Nanobody substitutions against a PqqD family protein

A phenylalanine on one of the target's strands is the meeting point for all three of this nanobody's binding loops, CDR1, CDR2 and CDR3. The target is an HPr-rel-A system PqqD family protein from the Bacteroidota/Chlorobiota group, or possibly one domain of it.

Target sequence: MPTLKIKTDIAISDTGFVFIPSTGDSFSVNPMGAELINLIKQGKQVDDIKKKILSSYTIDPATFEKDYYDFVRQLKQYNLLTEK

Starting nanobody: QWQLVESGGGLVQAGGSLRLSCTASGFIFSILAFGWYRQTAGNEREWVAFILEDGTAFYADSVEGRFTISRDNAKNTVYLQMNSLKPEDTAVYYCAARAPSYRQPSRRLYWGQGTPVTVSS

The two are predicted to dock like this:
């Protein structure tokens, strides 16, 4: 299973503000997005991330799968994320 | 309708100080993050300082130790205290707000109109 990695050191608040000190870039995510980023920073595998989120939020698995991959794609477009 | 209004800019001698203010309306101030940016003619806006909703602050290397960003939630105002000013600090300074995003990641910033700062040598 590929492991997602954050390409740069970032700061994230509990409410979803993300700041990148090396460039000064920032963006917002929702609380589930904040938890996803924190789990990725911890080195969690995709399956463990899915299990954690599905246990913590009222979301059906199919909706989560779509939202998760859309979110990952957006982070890659922001040049913040890679797969290894 | 939201609004961000900067004030406090002006002309100052090198080595001097200025305090910029940014007052926000039409937002729930306490949930926002804020930044100060600056721009000279012909260049892209440059990040100066950023402050999270909990008061955690970050600074560009060029201003660290000289500038301080702060927020006063009771007054709906963000400040930039600029000390030991240099001619290269001359720019139009912009306040920007970042709101929580409820659906998808967002890079959107809500901008003020800017306040010009001139530092003469």
């Amino acid at each position: 299973m590929p492991t997602l990695k954050i390409k740069t050191d970032i700061a994230i608040s509990d409410t979803g503000f993300v700041f990148i000190p090396s460039t000064g870039d920032s963006f917002s995510v929702n609380p589930m997005g904040a938890e996803l980023i924190n789990l990725i920073k911890q080195g969690k595998q995709v399956d463990d991330i899915k299990k954690k989120i599905l246990s913590s939020y009222t979301i059906d698995p199919a909706t989560f799968e779509k939202d998760y991959y859309d979110f990952v794609r957006q982070l890659k477009q922001y040049n913040l994320l890679t797969e290894k | 309708q939201w609004q961000l209004v900067e004030s406090g800019g002006g002309l100052v001698q090198a080595g001097g100080s200025l305090r910029l203010s940014c007052t926000a309306s039409g937002f729930i101030f306490s949930i926002l993050a804020f930044g100060w940016y600056r721009q000279t003619a012909g260049n892209e806006r440059e990040w100066v300082a950023f402050i999270l909703e909990d008061g955690t602050a970050f600074y560009a290397d060029s201003v660290e130790g000289r500038f301080t960003i702060s927020r006063d939630n009771a007054k709906n105002t963000v400040y930039l205290q600029m000390n030991s000013l240099k001619p290269e600090d001359t720019a139009v300074y912009y306040c920007a707000a970042r709101a929580p995003s409820y659906r998808q990641p967002s890079r959107r910033l809500y901008w003020g109109q800017g306040t010009p700062v001139t530092v003469s040598s």

That phenylalanine is target Phe17. Nearby, the binder's CDR3 follows the strand containing target Ser26 to Val29 and reaches a helix bearing Phe71, Gln74 and Tyr78. All structures and binding outcomes here are computed, not measured. Numbering runs sequentially along each chain, without an antibody scheme. Each mutant is built on and compared with the template, the best design so far.

Binder Glu53, in CDR2, hydrogen-bonds to target Ser13 and Thr15 and rests against Phe17. What happens when p.Glu53Asp shortens it?

Prediction: The substitution is computed to be favorable, and this mutant becomes the template. Asp53 keeps the Thr15 bond and Phe17 contact but lets go of Ser13, while binder Phe58 gains target Pro21. The shorter acid may let CDR2 settle closer.

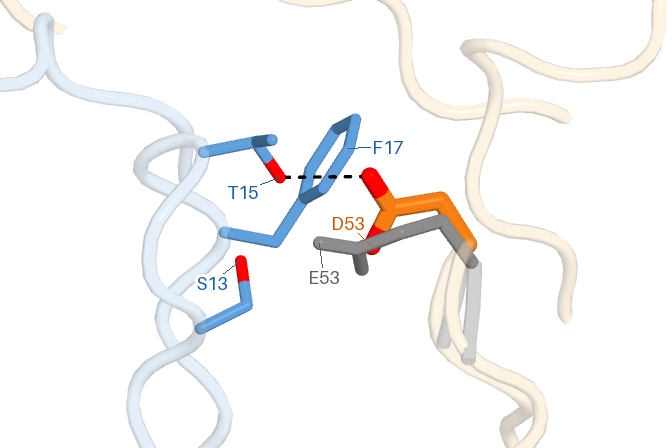
Binder p.Glu53Asp with target Ser13, Thr15 and Phe17, showing the old side chain in gray, the new in orange and target residues in blue. Here and below, any dashes link polar atoms that lie close in one sampled model; the description keeps to bonds found in a majority of the models.

In CDR3, binder Arg107 lies against target Tyr78. How does a small, neutral replacement, p.Arg107Ser, fare?

Prediction: It is computed to be unfavorable. The mutant cannot be placed reliably, but serine is probably too short to cover the tyrosine ring.

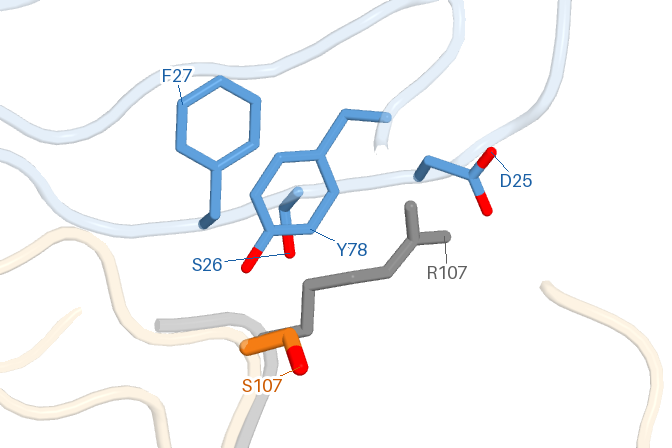
Binder p.Arg107Ser beside target Asp25, Ser26, Phe27 and Tyr78.

Binder Ser101, also in CDR3, touches target Ser28 and pairs its backbone with that of Asn30. What does p.Ser101Leu do?

Prediction: Leucine is computed to be unfavorable. Its contacts are uncertain, though a larger side chain could crowd the loop's approach to the strand.

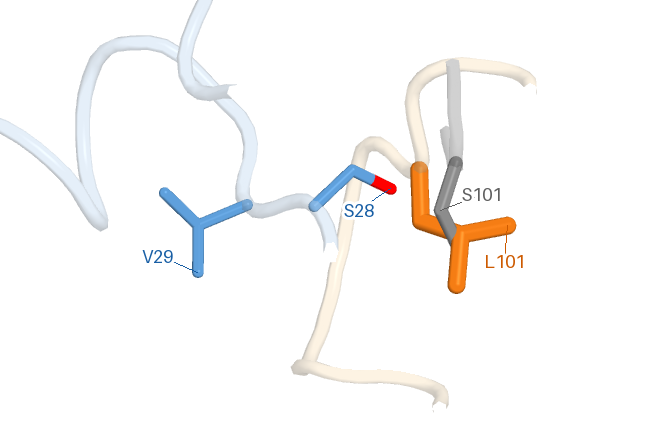
Binder p.Ser101Leu with target Ser28 and Val29.

The binder's CDR3 residue Arg98 lies along target Phe17, Ser26 and Phe27, hydrogen-bonding to both the backbone and side chain of Ser26. What if p.Arg98Tyr puts a ring here?

Prediction: The computed effect is strongly unfavorable. No dependable structure emerges; a rigid ring may not fit where the flexible arginine threads through.

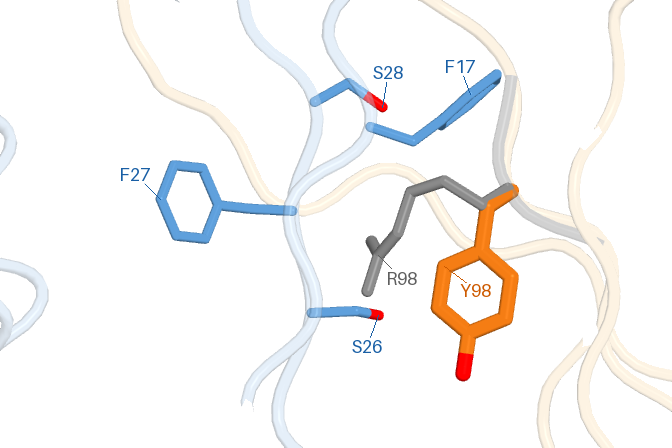
Binder p.Arg98Tyr, laid onto the template's pose, with target Phe17, Ser26, Phe27 and Ser28.

Back in CDR2, binder Phe58 covers target Ala11, Phe19 and Pro21. How does the flexible chain of p.Phe58Met compare?

Prediction: Methionine is computed to be unfavorable. It still reaches Ala11 and Phe19 but loses Pro21, suggesting that a broad ring spans this nonpolar patch better.

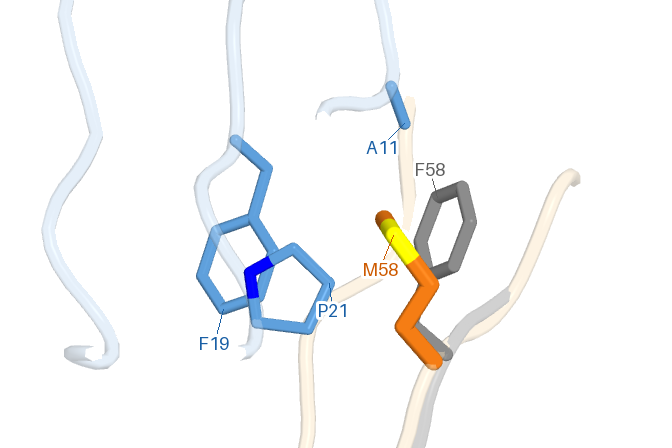
Binder p.Phe58Met with target Ala11, Phe19 and Pro21.

And what of p.Phe58Trp, which offers those same target residues a larger ring?

Prediction: The change is computed to be about neutral, so the template keeps Phe58. Tryptophan touches Ala11, Phe19 and Pro21, and binder Leu52 gains target Phe17 without evident benefit. Phenylalanine apparently covers enough already.

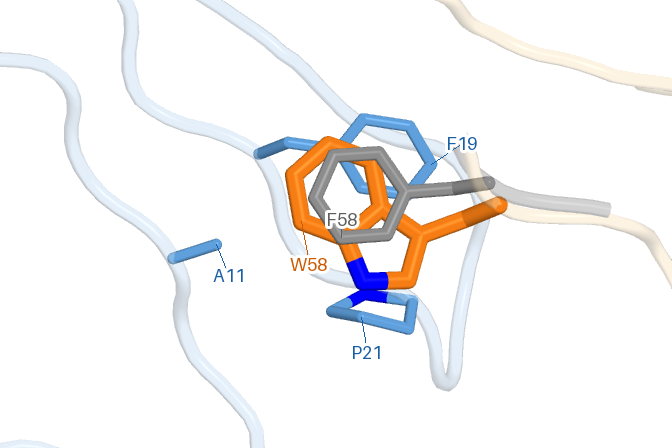
Binder p.Phe58Trp with target Ala11, Phe19 and Pro21.

Binder Phe50, in CDR2, sits against target Phe19 and Ser26. What follows from p.Phe50Leu, still hydrophobic but no longer aromatic?

Prediction: This mutant is computed to be unfavorable. Its geometry is unresolved, but losing the ring next to Phe19 is a plausible cost.

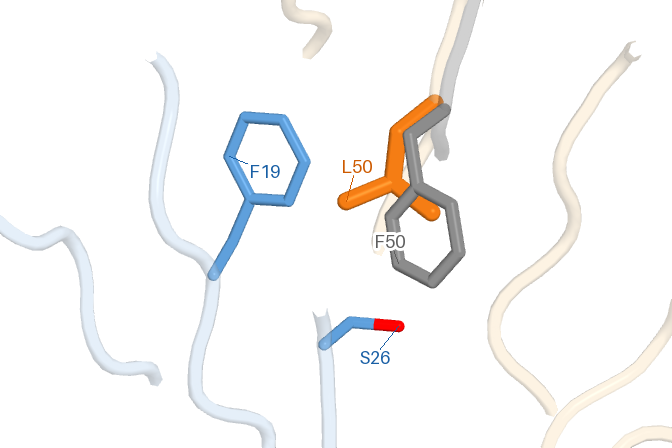
Binder p.Phe50Leu beside target Phe19 and Ser26.

In CDR3, binder Ser106 shares a backbone hydrogen bond with target Ser28. What is the effect of p.Ser106Tyr?

Prediction: The computed result is unfavorable. Tyr106 only grazes target Phe27 and Ser28, and the backbone bond disappears. Binder Pro105 also loses target Val29, although binder Asp53 gains packing against target Thr15. The bulky ring seems to lift CDR3 off the strand.

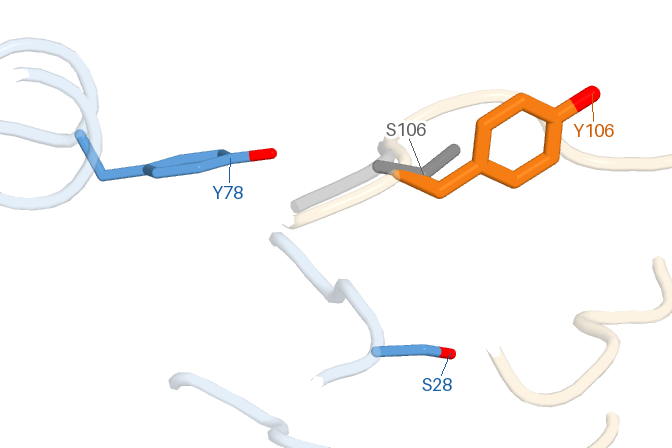
Binder p.Ser106Tyr with target Ser28 and Tyr78.

Return to binder Phe58, over target Ala11, Phe19 and Pro21. How does the branched side chain of p.Phe58Ile do?

Prediction: Isoleucine is computed to be unfavorable, and its contacts cannot be assigned. Taken with methionine and tryptophan, it suggests that this patch prefers an aromatic face to hydrophobicity alone.

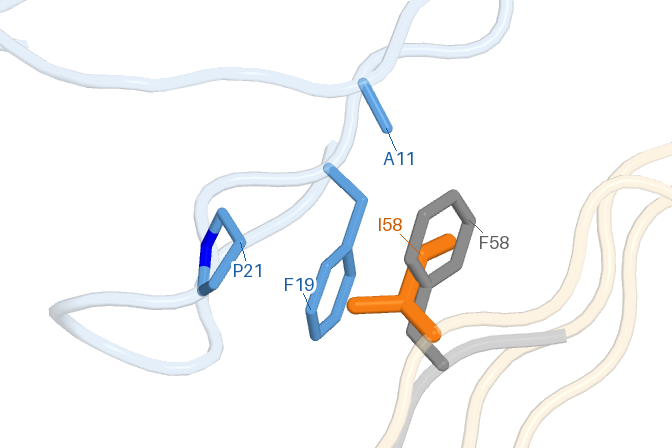
Binder p.Phe58Ile with target Ala11, Phe19 and Pro21.

Binder Ala99, in CDR3, hydrogen-bonds through its backbone to target Ser28. What happens when p.Ala99Ile enlarges the side chain?

Prediction: The substitution is computed to be strongly unfavorable. There is no trustworthy model to inspect, but branching so near the backbone may obstruct the approach that bond requires.

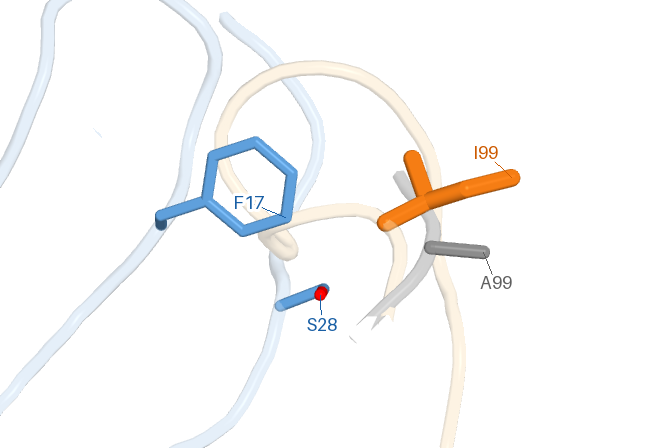
Binder p.Ala99Ile, laid onto the template's pose, with target Phe17 and Ser28.

Consider binder Ser101 again, beside target Ser28 and bonded to the backbone of Asn30. What does an unbranched chain, p.Ser101Met, bring?

Prediction: Like leucine, methionine is computed to be unfavorable, with its placement in doubt. Added size or lost polarity would explain both results better than branching does.

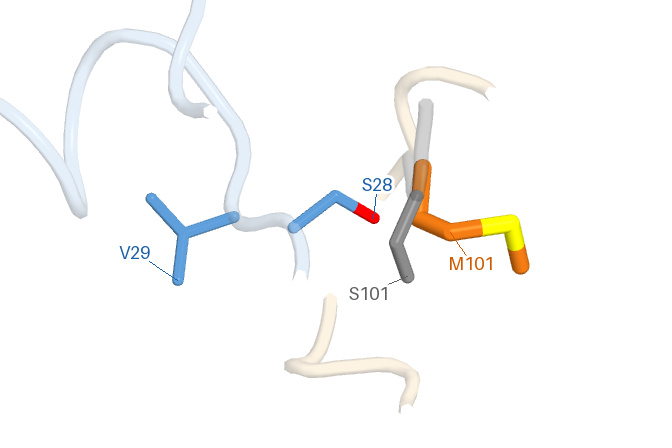
Binder p.Ser101Met with target Ser28 and Val29.

Further along CDR3, binder Pro105 touches target Val29 on the strand and Phe71, Gln74 and Tyr78 on the helix. What comes of trading its ring away in p.Pro105Leu?

Prediction: Leucine is computed to be favorable and joins Asp53 in the template. It keeps Val29, Phe71 and Gln74 and exchanges Tyr78 for target Phe27. The backbones of binder Tyr102, Arg103 and Gln104 also gain hydrogen bonds to target Asn30. Leucine may fill the groove between strand and helix better, while removing proline may free the loop to make those bonds.

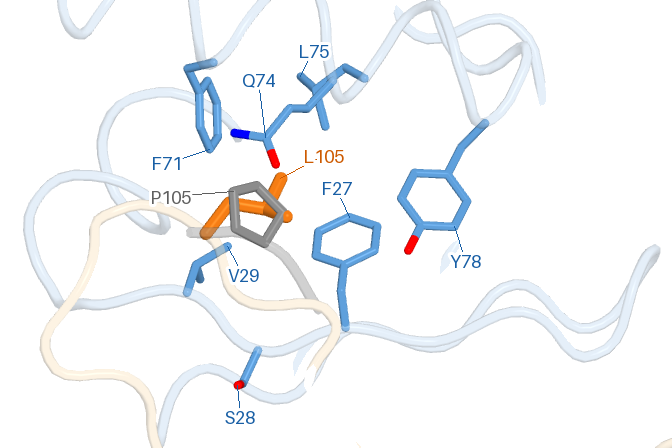
Binder p.Pro105Leu among target Phe27, Ser28, Val29, Phe71, Gln74, Leu75 and Tyr78.

In CDR1, binder Ala33 sets its methyl group against target Phe17. How is p.Ala33Asp received?

Prediction: Aspartate is computed to be strongly unfavorable. Its position is uncertain, but burying a negative charge against a nonpolar ring would be costly.

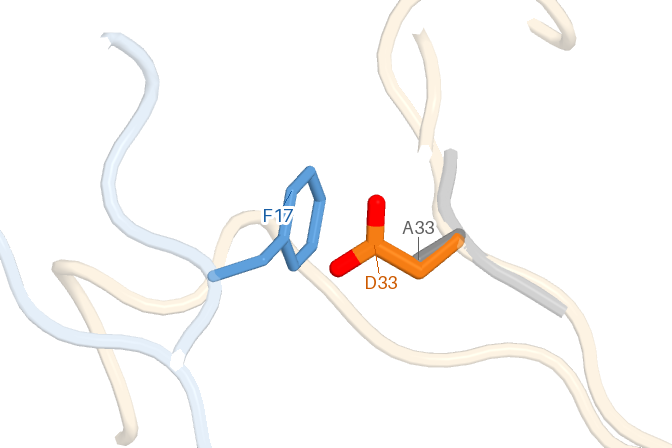
Binder p.Ala33Asp, laid onto the template's pose, with target Phe17.

Binder Pro100 meets target Phe17 from CDR3. What if p.Pro100Phe puts an aromatic side chain there?

Prediction: The computed outcome is strongly unfavorable, and no reliable arrangement is found. There may be no room for another ring, or proline may be needed to shape this turn.

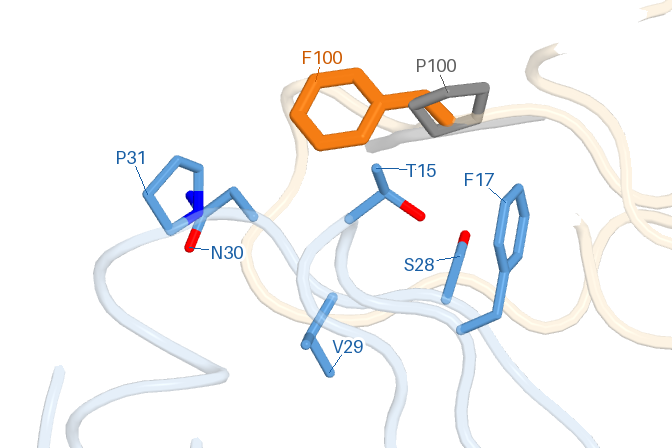
Binder p.Pro100Phe with target Thr15, Phe17, Ser28, Val29, Asn30 and Pro31.

Binder Arg98 now contacts target Phe17, Ser26, Phe27 and Ser28, still hydrogen-bonding to Ser26. What do you expect from p.Arg98Leu?

Prediction: Computed binding is essentially unchanged, and the template keeps Arg98. Leucine retains packing with Phe17, Ser26 and Phe27 but none of the hydrogen bonds. Elsewhere, gains and losses may cancel: for example, binder Leu105 gains target Tyr78, while binder Arg107 loses a hydrogen bond to it. Set beside tyrosine, this suggests that fit matters more here than charge.

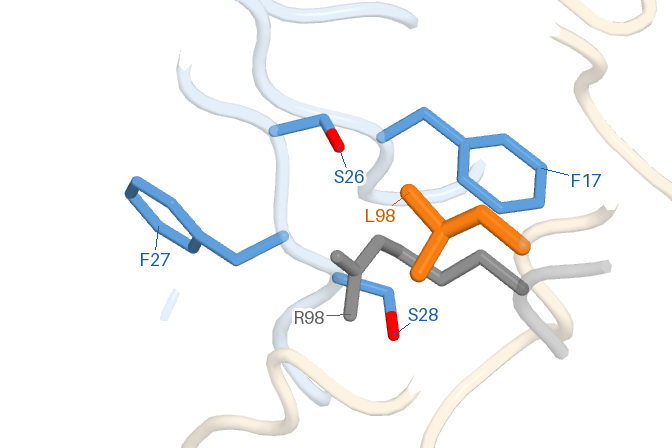
Binder p.Arg98Leu with target Phe17, Ser26, Phe27 and Ser28.

In CDR3, binder Gln104 pairs its backbone with that of target Asn30 and leans on Asp67 and Phe71. What does removing its amide through p.Gln104Leu do?

Prediction: The substitution is computed to be favorable and is carried forward. Leu104 keeps those contacts and adds target Met32 and Leu36. A nonpolar side chain probably suits this largely hydrophobic helical surface better.

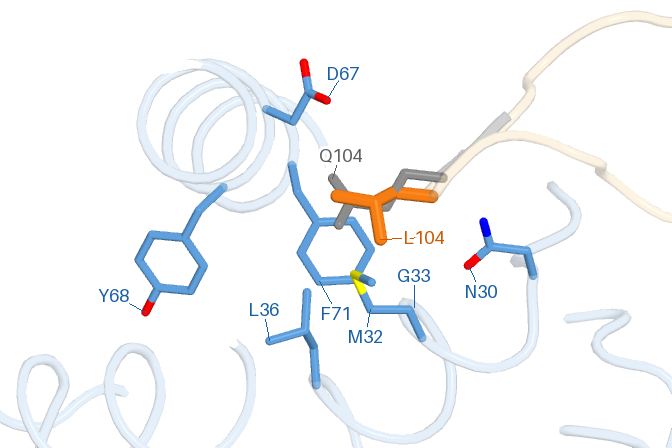
Binder p.Gln104Leu among target Asn30, Met32, Gly33, Leu36, Asp67, Tyr68 and Phe71.

The best design in the series is p.Glu53Asp + p.Gln104Leu + p.Pro105Leu. It is computed to be far more favorable than the start, with moderate confidence in its modelled interface.

Final nanobody: QWQLVESGGGLVQAGGSLRLSCTASGFIFSILAFGWYRQTAGNEREWVAFILDDGTAFYADSVEGRFTISRDNAKNTVYLQMNSLKPEDTAVYYCAARAPSYRLLSRRLYWGQGTPVTVSS

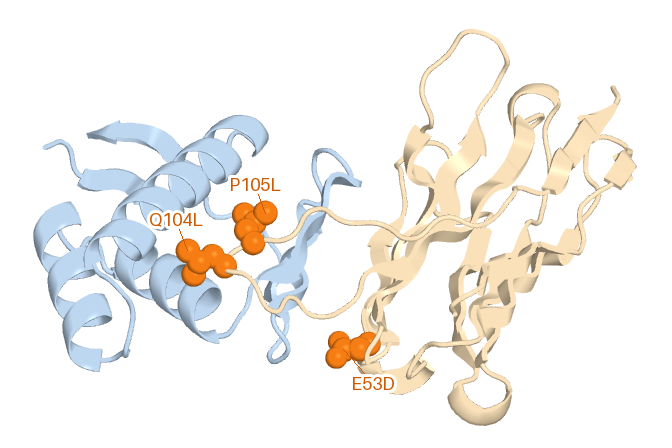
The final complex, with the target in pale blue, the binder in pale orange and the side chains of binder Asp53, Leu104 and Leu105 as orange spheres.

What, then, does this target want? The predictions favor leucines at binder positions 104 and 105, against the hydrophobic surface around target Phe71, in a CDR3 whose backbone bonds to target Ser28 and Asn30. They favor aromatic rings at binder positions 50 and 58 around target Phe19, and a short acid at binder position 53 beside target Thr15. In the binder, position 98 accepts arginine or leucine but not tyrosine, and position 107 prefers arginine to serine.

The predictions also favor keeping binder Ala33, Ala99, Pro100, Ser101 and Ser106, compact residues where the two proteins come close. They argue against an acid at position 33, facing target Phe17, and against added bulk at the other four positions.